Supplementary note: serial substitutions in a three-helix minibinder against a HEPN domain-containing protein

The binder covers a mostly helical surface of the target, the HEPN domain-containing protein from Candidatus Woesearchaeota. Two helical stretches supply most of this surface, and a short acidic loop links them. The structures here, and every statement about binding, are products of computation; nothing has been measured. The target sequence, which may be one domain of the protein, and the 78-residue starting binder are as follows.

Target: MEKYQELKKKALRCIAVADHMLTMTYPLVEDPKLLVAVIENIFLGITNIMGALLYYERIYKRVPAFSDTFESKFNIFKKKCIKRYDINRNYLNFMLEVKEIVAENKKSPLTFSRKDKFVICSDNYRLKTLSVDDLKTHLEKAKLFIHEICSIIDKNERIFSESKRRT
Starting binder: DDDDDEDSRRSRRRARRAYIRYLRRYKEFFGDDDDEELKEILGPDITVLRRLLRDSDDPRIIRRIRTVLRVYMELIDR

Folding the sequences together gives this model.
């Protein structure tokens, strides 16, 4: 199985896990600490599907080599893929927002649950909160993004397959 | 069993109904259902819930987590 196909499957799994955690498990448990796992799986889904498209483009040498970091992949995705496939630029801000939430939670000296929200305190006295409603919005946006990238890959696979053979 | 009060039985029924609804949505993401793929979806939930049990100090949340874990573990053991 090609690397891009593996990453596509992983992205779909990550978003399904996030969806199940948020919509099925959370209402049964009602612990805001679970919302961290939800946003982490959303981020993994986003990162894996971005990686899937980039590795697909690598097969045809349409993108340069990149390191395994989010920043390396994101810069190439923004520079090469957005225009090529007419991807909505609003996804870029969304991807950065999710990445920042995960990064701030990881380095934050203080996080806690308050009522039905998870609170992340940054070292510059700013607060970020995670609520079910915020994450439902993020989840739906991630689903749309992942399925759009999957559609791009699938369409291009069919075109290549049809042009490759037939003599 | 005398240890199973009405709230515990109600919580287990809710967990099972939520799981059935999830099975229907699972096909929207993967297309096919397979017992091994189902374990892959529930595995992360089980892992996180076990971690939350260690970190929780709210008896109501602890009880809810244990109830959900019991149901999820029974489902993947099939």
């Amino acid at each position: 199985m090609e690397k891009y196909q593996e990453l596509k499957k992983k992205a779909l799994r990550c978003i399904a896990v996030a969806d199940h955690m948020l919509t099925m498990t959370y209402p049964l448990v009602e612990d805001p600490k679970l919302l961290v796992a939800v946003i982490e799986n959303i981020f993994l889904g986003i990162t894996n599907i971005m990686g899937a498209l980039l590795y697909y483009e690598r097969i045809y040498k349409r993108v340069p080599a990149f390191s395994d970091t989010f920043e390396s992949k994101f810069n190439i995705f923004k520079k090469k893929c957005i225009k090529r496939y007419d991807i909505n630029r609003n996804y870029l801000n969304f991807m950065l927002e999710v990445k920042e939430i995960v990064a701030e939670n990881k380095k934050s000296p203080l996080t806690f649950s308050r009522k039905d929200k998870f609170v992340i305190c940054s070292d510059n006295y700013r607060l970020k909160t995670l609520s079910v409603d915020d994450l439902k919005t993020h989840l739906e946006k991630a689903k749309l993004f992942i399925h759009e990238i999957c559609s791009i890959i699938d369409k291009n696979e069919r075109i290549f397959s049809e042009s490759k053979r037939r003599t | 069993d005398d240890d199973d009060d009405e709230d515990s039985r109600r919580s287990r029924r809710r967990a099972r109904r939520a799981y059935i609804r999830y099975l229907r949505r699972y096909k929207e993401f993967f297309g096919d259902d397979d017992d091994e793929e189902l374990k892959e979806i529930l595995g992360p939930d089980i892992t996180v819930l076990r971690r939350l049990l260690r970190d929780s100090d709210d008896p109501r949340i602890i009880r809810r987590i244990r109830t959900v874990l019991r149901v999820y573990m029974e489902l993947i053991d099939r």

On the target, the first stretch presents R13, A16, V17, D19, H20, M21, T23, M24, T25 and L28, a mixture of greasy, polar and basic groups. V29 follows, then the loop residues E30 and D31, then K33, L34 and A37. The binder answers with three helices. In helix 1, Y22 rests against the target's H20 and M24, and R25 hydrogen-bonds to T23. In helix 2, I41 sits on A16 and H20, E40 pairs with the basic R13, and D45 hydrogen-bonds to H20 and T25. In helix 3, R64 forms a salt bridge with E30, I65 and V68 cover V29, and Y72 touches H20 and hydrogen-bonds to T25. Each round below applies its substitutions to the best design so far, called the template.

Round 1 combines F29V, L52N and I61H. In the template, F29 on helix 1 touches the target's I15, K143 and H147, L52 on helix 2 lies against K33 and L34, and I61 on helix 3 meets D31. The set is predicted to be tolerated, with no real change, and the template stays. V29 loses its contacts and N52 keeps only K33, but H61 stays on D31 and adds a hydrogen bond to the backbone of E30. The new polar contact may offset the lost greasy ones.

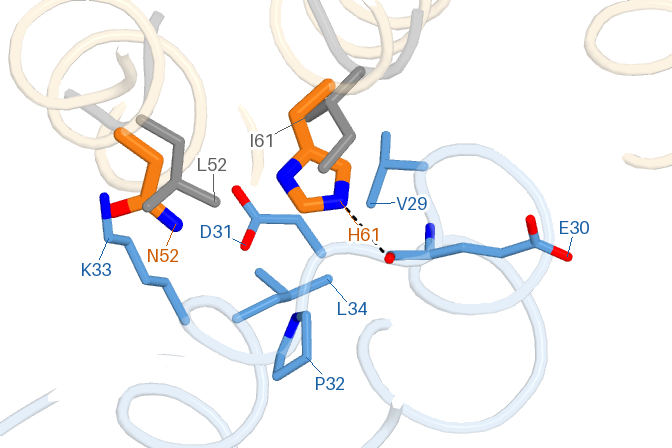
Close-up of I61H and L52N, with the old side chains in gray, the new ones in orange and the target's V29, E30, D31, P32, K33 and L34 in blue. Here and below, any dashes link polar atoms that lie close in one sampled model; the text follows the consensus of the predictions, so the two can differ.

Round 2 tests A15E, V48I and L52M. A15 on helix 1 only grazes the target's L28, V48 on helix 2 covers L34 and A37, and L52 sits on K33 and L34. The calculation is indifferent, so the template is unchanged. I48 keeps both partners of V48, M52 trades K33 for D31 while holding L34, and E15 touches nothing consistently. Exchanging one greasy side chain for another of similar size probably disturbs little here.

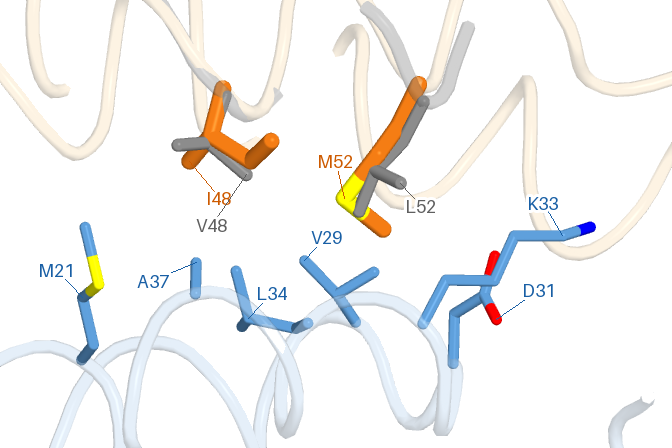
Close-up of L52M and V48I beside the target's M21, V29, D31, K33, L34 and A37.

In round 3 the substitutions are I61D, I65Y and Y72F, all on helix 3. I61 touches the target's D31, I65 covers V29, and Y72 contacts H20 and hydrogen-bonds to T25. The modelled interface deteriorates greatly, and the template is kept. D61 makes no lasting contact. Y65 stays on V29 and gains D31, including a hydrogen bond, while F72 rests on M24 and T25. Nearby, V48 loses A37 and L49 loses T25. Phenylalanine lacks the hydroxyl group of tyrosine, so the lost hydrogen bond to T25 may contribute.

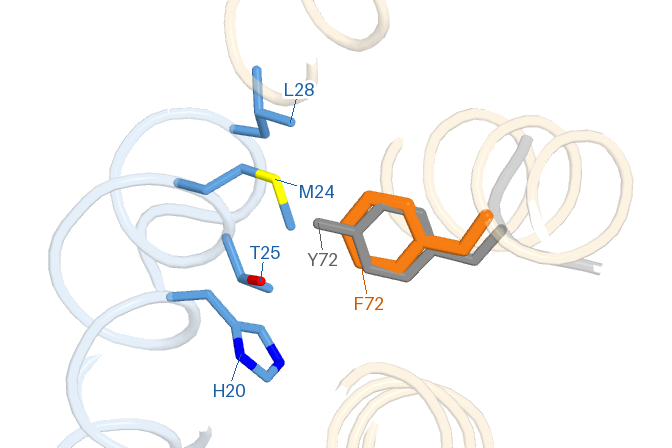
Close-up of Y72F beside the target's H20, M24, T25 and L28.

Round 4 brings together A18Q, R25E and I65W. A18 on helix 1 barely reaches the target's M24 and L28, R25 hydrogen-bonds to T23, and I65 covers V29. This combination is strongly disfavored by the calculation and is not carried forward. The model finds no reliable placement for the binder, so the new contacts cannot be read and the cause stays open.

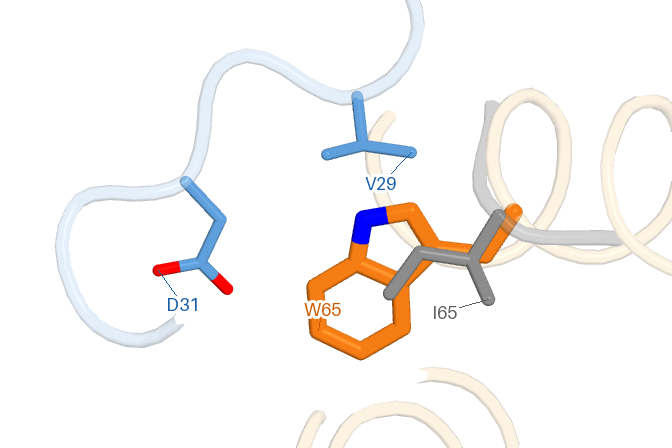
Close-up of I65W beside the target's V29 and D31.

Round 5 pairs A15L with F30V, both on helix 1. A15 lies at the edge of the target's L28, and F30 touches L12. The pair is predicted to be neutral, and the template stands. L15 now rests properly on L28, whereas V30 reaches no target residue consistently. A greasy contact gained at one position may balance one lost at the other.

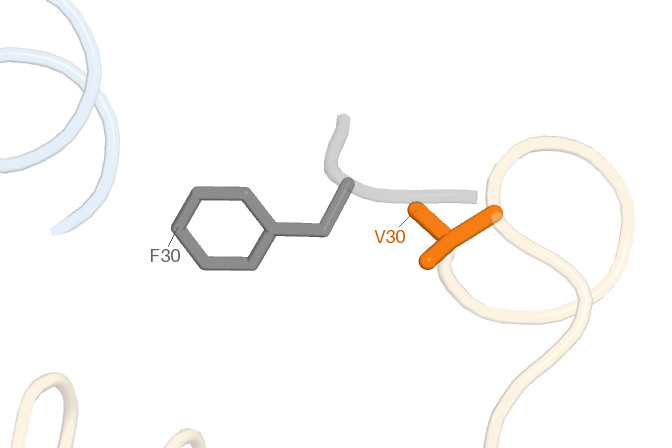
Close-up of F30V, with the old binder laid onto the new pose and no target residue close enough to be drawn.

Round 6 consists of F29S, V48K and R64A. F29 touches the target's I15, K143 and H147, V48 covers L34 and A37, and R64 rests on V29 and bridges to E30. The set is predicted to be damaging, and the template remains. S29 has no lasting contact, K48 keeps A37 but not L34, and A64 only skims L28 and V29. Alanine carries no charge to pair with E30, a likely part of the loss, though the three changes cannot be separated.

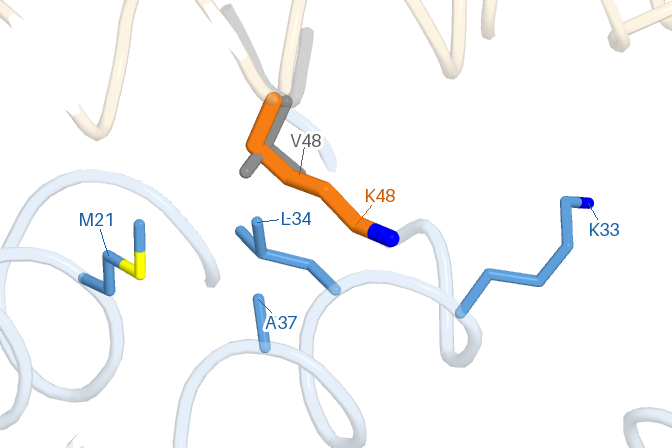
Close-up of V48K beside the target's M21, K33, L34 and A37.

Round 7 joins R14E on helix 1 to V68A on helix 3. R14 makes only marginal contact with the target's L28, while V68 covers L28 and V29. The modelled interface neither improves nor deteriorates appreciably, and the template carries on. E14 touches nothing steadily, and A68 keeps L28 but gives up V29. The smaller side chain is still nonpolar, which may be enough beside L28.

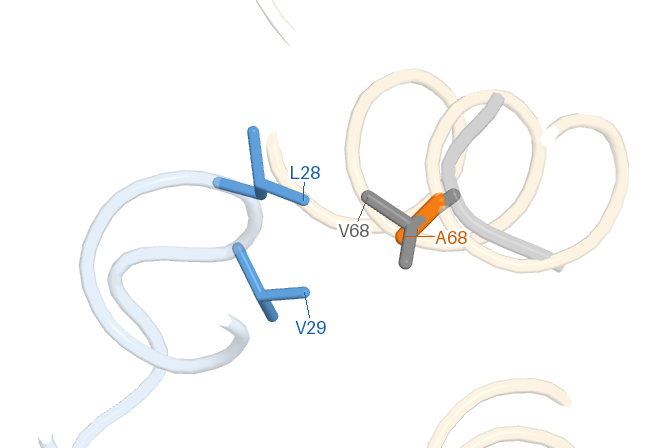
Close-up of V68A beside the target's L28 and V29.

Round 8 changes two neighbors on helix 2, P44Y and D45R. P44 rests on the target's V17; D45 hydrogen-bonds to H20 and T25 and touches M21. The pair is predicted to be severely damaging, and the template is retained. Y44 actually gains M21 and N41, with a hydrogen bond to N41. R45 keeps its bond to H20 but loses the one to T25, and V48 lets go of A37. The missing polar bond to T25 may matter, but the contacts alone do not account for so large a drop.

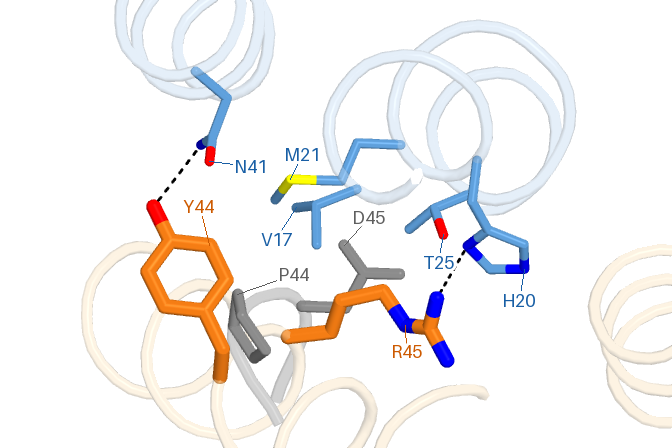
Close-up of D45R and P44Y beside the target's V17, H20, M21, T25 and N41.

Round 9 applies R25S and R64W. R25 hydrogen-bonds to the target's T23, and R64 combines contact with V29 and a salt bridge to E30. The calculation disfavors the pair, so the template does not change. S25 has no consistent partner, and W64 lies only loosely near L28 and V29. Tryptophan is large but uncharged, so it cannot replace the salt bridge to E30.

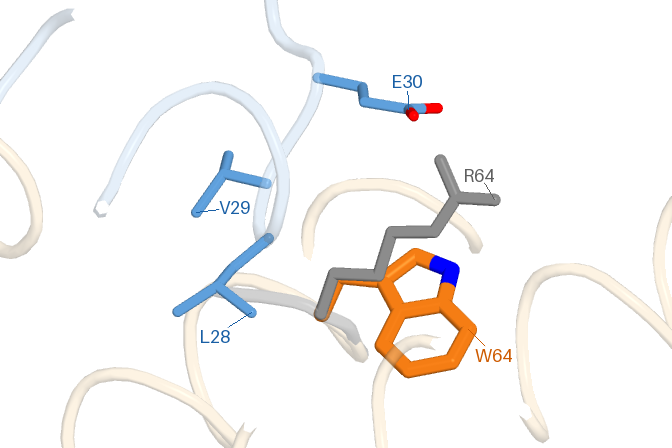
Close-up of R64W beside the target's L28, V29 and E30.

Round 10 introduces R14H, F29W and D45Q. R14 hardly meets the target's L28, F29 touches I15, K143 and H147, and D45 hydrogen-bonds to H20 and T25 while resting on M21. The modelled interface improves, and this triple substitution becomes the new template. Q45 preserves both hydrogen bonds and M21, and adds packing against H20. H14 still only brushes L28, and W29 has no steady contact. Glutamine is longer than aspartate and still polar, which may suit this spot, though no single change can claim the gain.

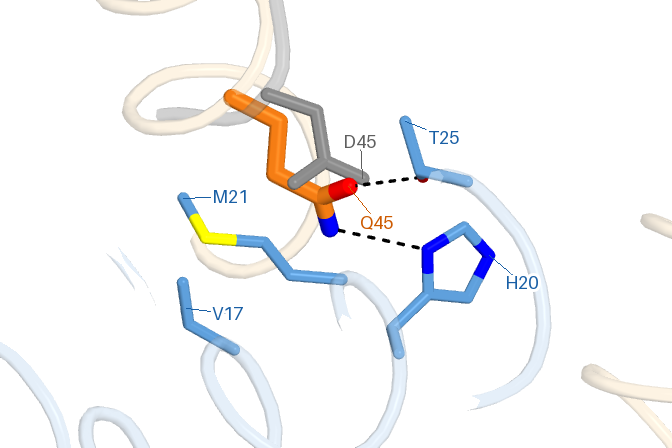
Close-up of D45Q beside the target's V17, H20, M21 and T25.

Round 11, on the new template, makes W29F, Q45R and Y72I. W29 has no lasting target contact, Q45 hydrogen-bonds to the target's H20 and T25, and Y72 touches H20 and hydrogen-bonds to T25. The outcome is a large predicted deterioration, and the template from round 10 stays. No dependable placement emerges, so the contacts offer no explanation. Isoleucine, at least, has no side-chain group able to replace tyrosine's hydrogen bond.

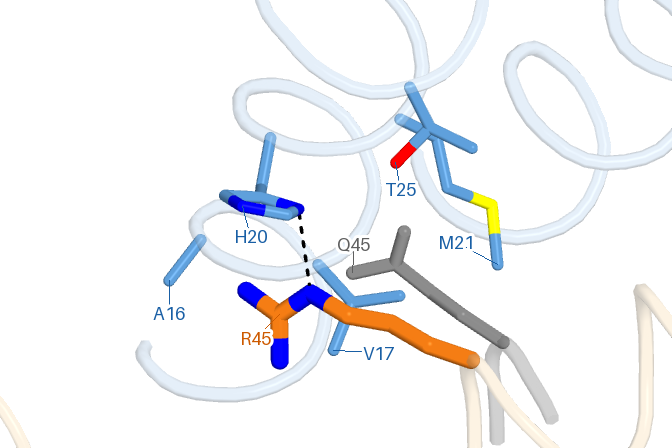
Close-up of Q45R beside the target's A16, V17, H20, M21 and T25.

Round 12 sets F30W beside R64F. In this template F30 has no steady contact, and R64 rests on the target's V29 and bridges to E30. The pair is heavily disfavored by the calculation and is dropped. W30 also finds no partner, F64 merely skirts L28 and V29, and Y19 gains M24. As an uncharged ring, phenylalanine cannot pair with E30, the likeliest visible cause.

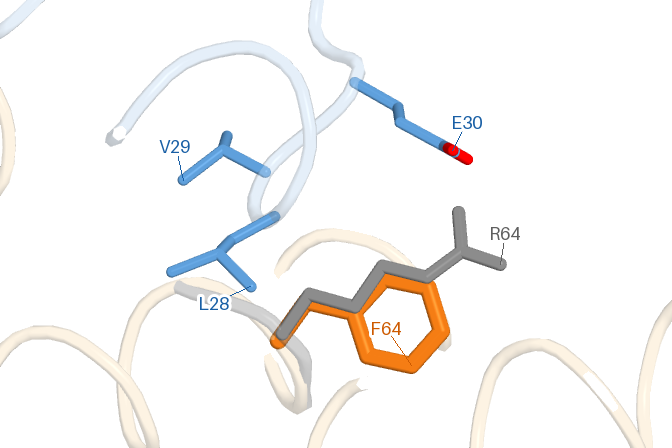
Close-up of R64F beside the target's L28, V29 and E30.

Round 13 contains A15K, P44G and L49A. A15 grazes the target's L28, P44 sits on V17, and L49 on helix 2 covers T25. The set is predicted to be highly damaging, leaving the template as it was. The binder settles in a shifted position: K15 and A49 have no lasting contacts, and G44 only brushes V17 and M21. Y22 loses H20, and Q45 exchanges its bond to H20 for one to the backbone of V17. Glycine and alanine offer little side chain to hold this surface, which may explain some of the shift.

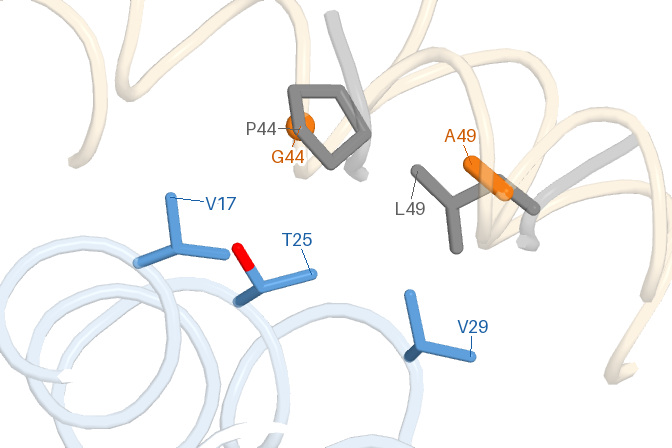
Close-up of P44G and L49A beside the target's V17, T25 and V29.

Round 14 makes E40Y, L49Y and R64L. E40 touches the target's R13 and forms a salt bridge with it, L49 covers T25, and R64 holds V29 and E30. The modelled interface deteriorates sharply, and the template persists. Y40 still rests on R13, Y49 reaches T25 and V29, and L64 sits on L28. Y19, Y22 and Y26 gain H20, D19 and A16 respectively, but Q45 loses its bond to H20, V48 loses A37 and L52 loses K33. Two salt bridges vanish with the charged side chains, a plausible reason that added contacts do not compensate.

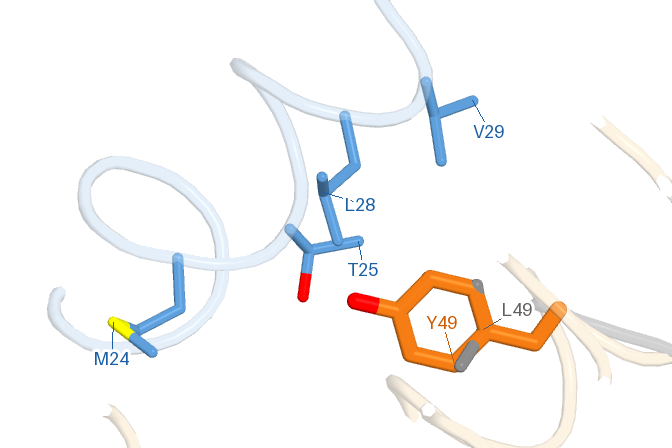
Close-up of L49Y, with the old binder laid onto the new pose, beside the target's M24, T25, L28 and V29.

Round 15 returns to V68A, now with F30Y. F30 has no steady contact in the template, and V68 covers the target's L28 and V29. The pair is predicted to be tolerated without gain, so the template is not replaced. Y30 remains without a partner and A68 keeps only L28, while R64 adds contact with E30 and a hydrogen bond to the backbone of L28. The stronger hold by R64 may make up for the smaller side chain at 68.

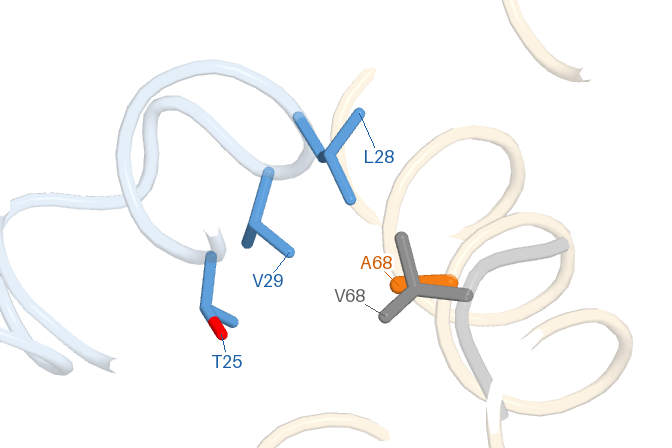
Close-up of V68A beside the target's T25, L28 and V29.

Round 16 substitutes Y26V on helix 1 and G31K in the loop that follows. Neither Y26 nor G31 has a steady target contact. The pair is predicted to be strongly advantageous and becomes the template. V26 only grazes the target's H20 and M24, and K31 touches nothing lasting. Y22, however, leaves H20, hydrogen-bonds to the backbone of M24 and packs against L28, while R25 gains M24. The smaller valine may give its neighbors room, but the contacts explain the gain only in part, and the two changes are not separated.

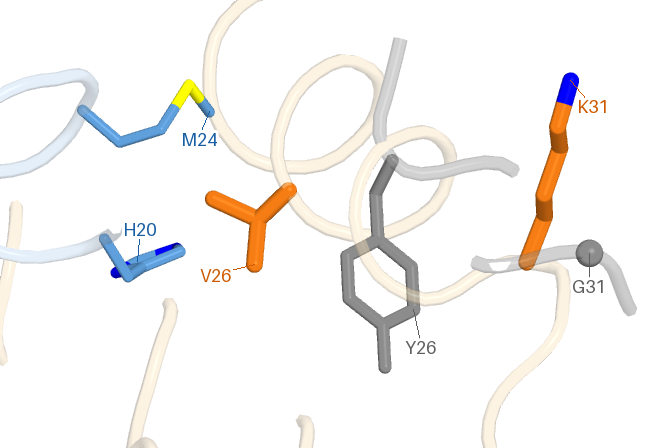
Close-up of Y26V and G31K, with the old binder laid onto the new pose, beside the target's H20 and M24.

The round 16 design is the best overall, and the calculation favors it by a large margin over the starting binder. It carries R14H, F29W and D45Q from round 10, plus Y26V and G31K.

Final binder: DDDDDEDSRRSRRHARRAYIRYLRRVKEWFKDDDDEELKEILGPQITVLRRLLRDSDDPRIIRRIRTVLRVYMELIDR

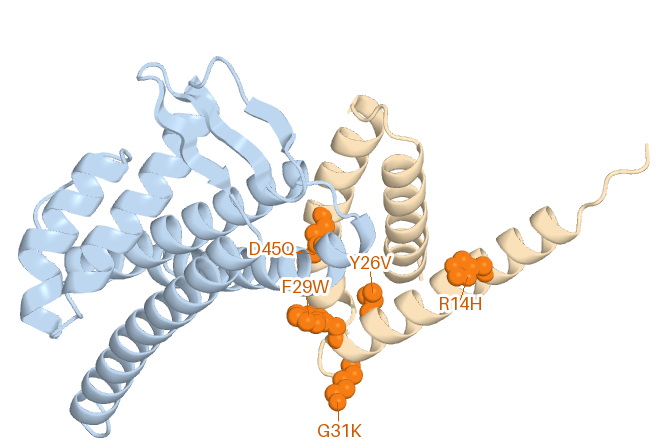
The whole final complex, with the target in pale blue, the binder in pale orange and the side chains that differ from the start shown as orange spheres.

In this model, W29 lies against the target's D19, H20, T23 and M24, and F30 touches H20. The older anchors on helices 2 and 3 largely persist.

What, then, does this target want from a binder? The clearest pattern is at position 64, beside the target's acidic E30. The predictions favor a basic arginine there: alanine, tryptophan, phenylalanine and leucine all appear in sets that lose ground, although always with other changes. At 45, near H20 and T25, they favor a polar side chain that bonds to both; glutamine arrives with a gain, while arginine appears only in losing sets. Tyrosine at 72 seems worth keeping for its contact with H20 and its bond to T25, and glutamate at 40 for its charge opposite R13, though neither is tested alone.

Facing V29, L34 and A37, the predictions favor nonpolar side chains. Position 48 accepts isoleucine, and 68 twice accepts alanine, so exact size matters less there. Position 52 tolerates methionine and even asparagine. At 61, histidine is tolerated near D31, whereas acidic aspartate belongs to a losing set and is best avoided. Leucine at 49 and proline at 44 are prudent to retain, since both smaller and larger replacements accompany large losses. On helix 1, Y22 and R25 carry contacts around M24, and both replacements of R25 fall in losing sets. Valine at 26 and lysine at 31 are favored as a pair, with their separate shares unknown. Above all, the predictions favor keeping the charged and polar pairings over simply adding bulk.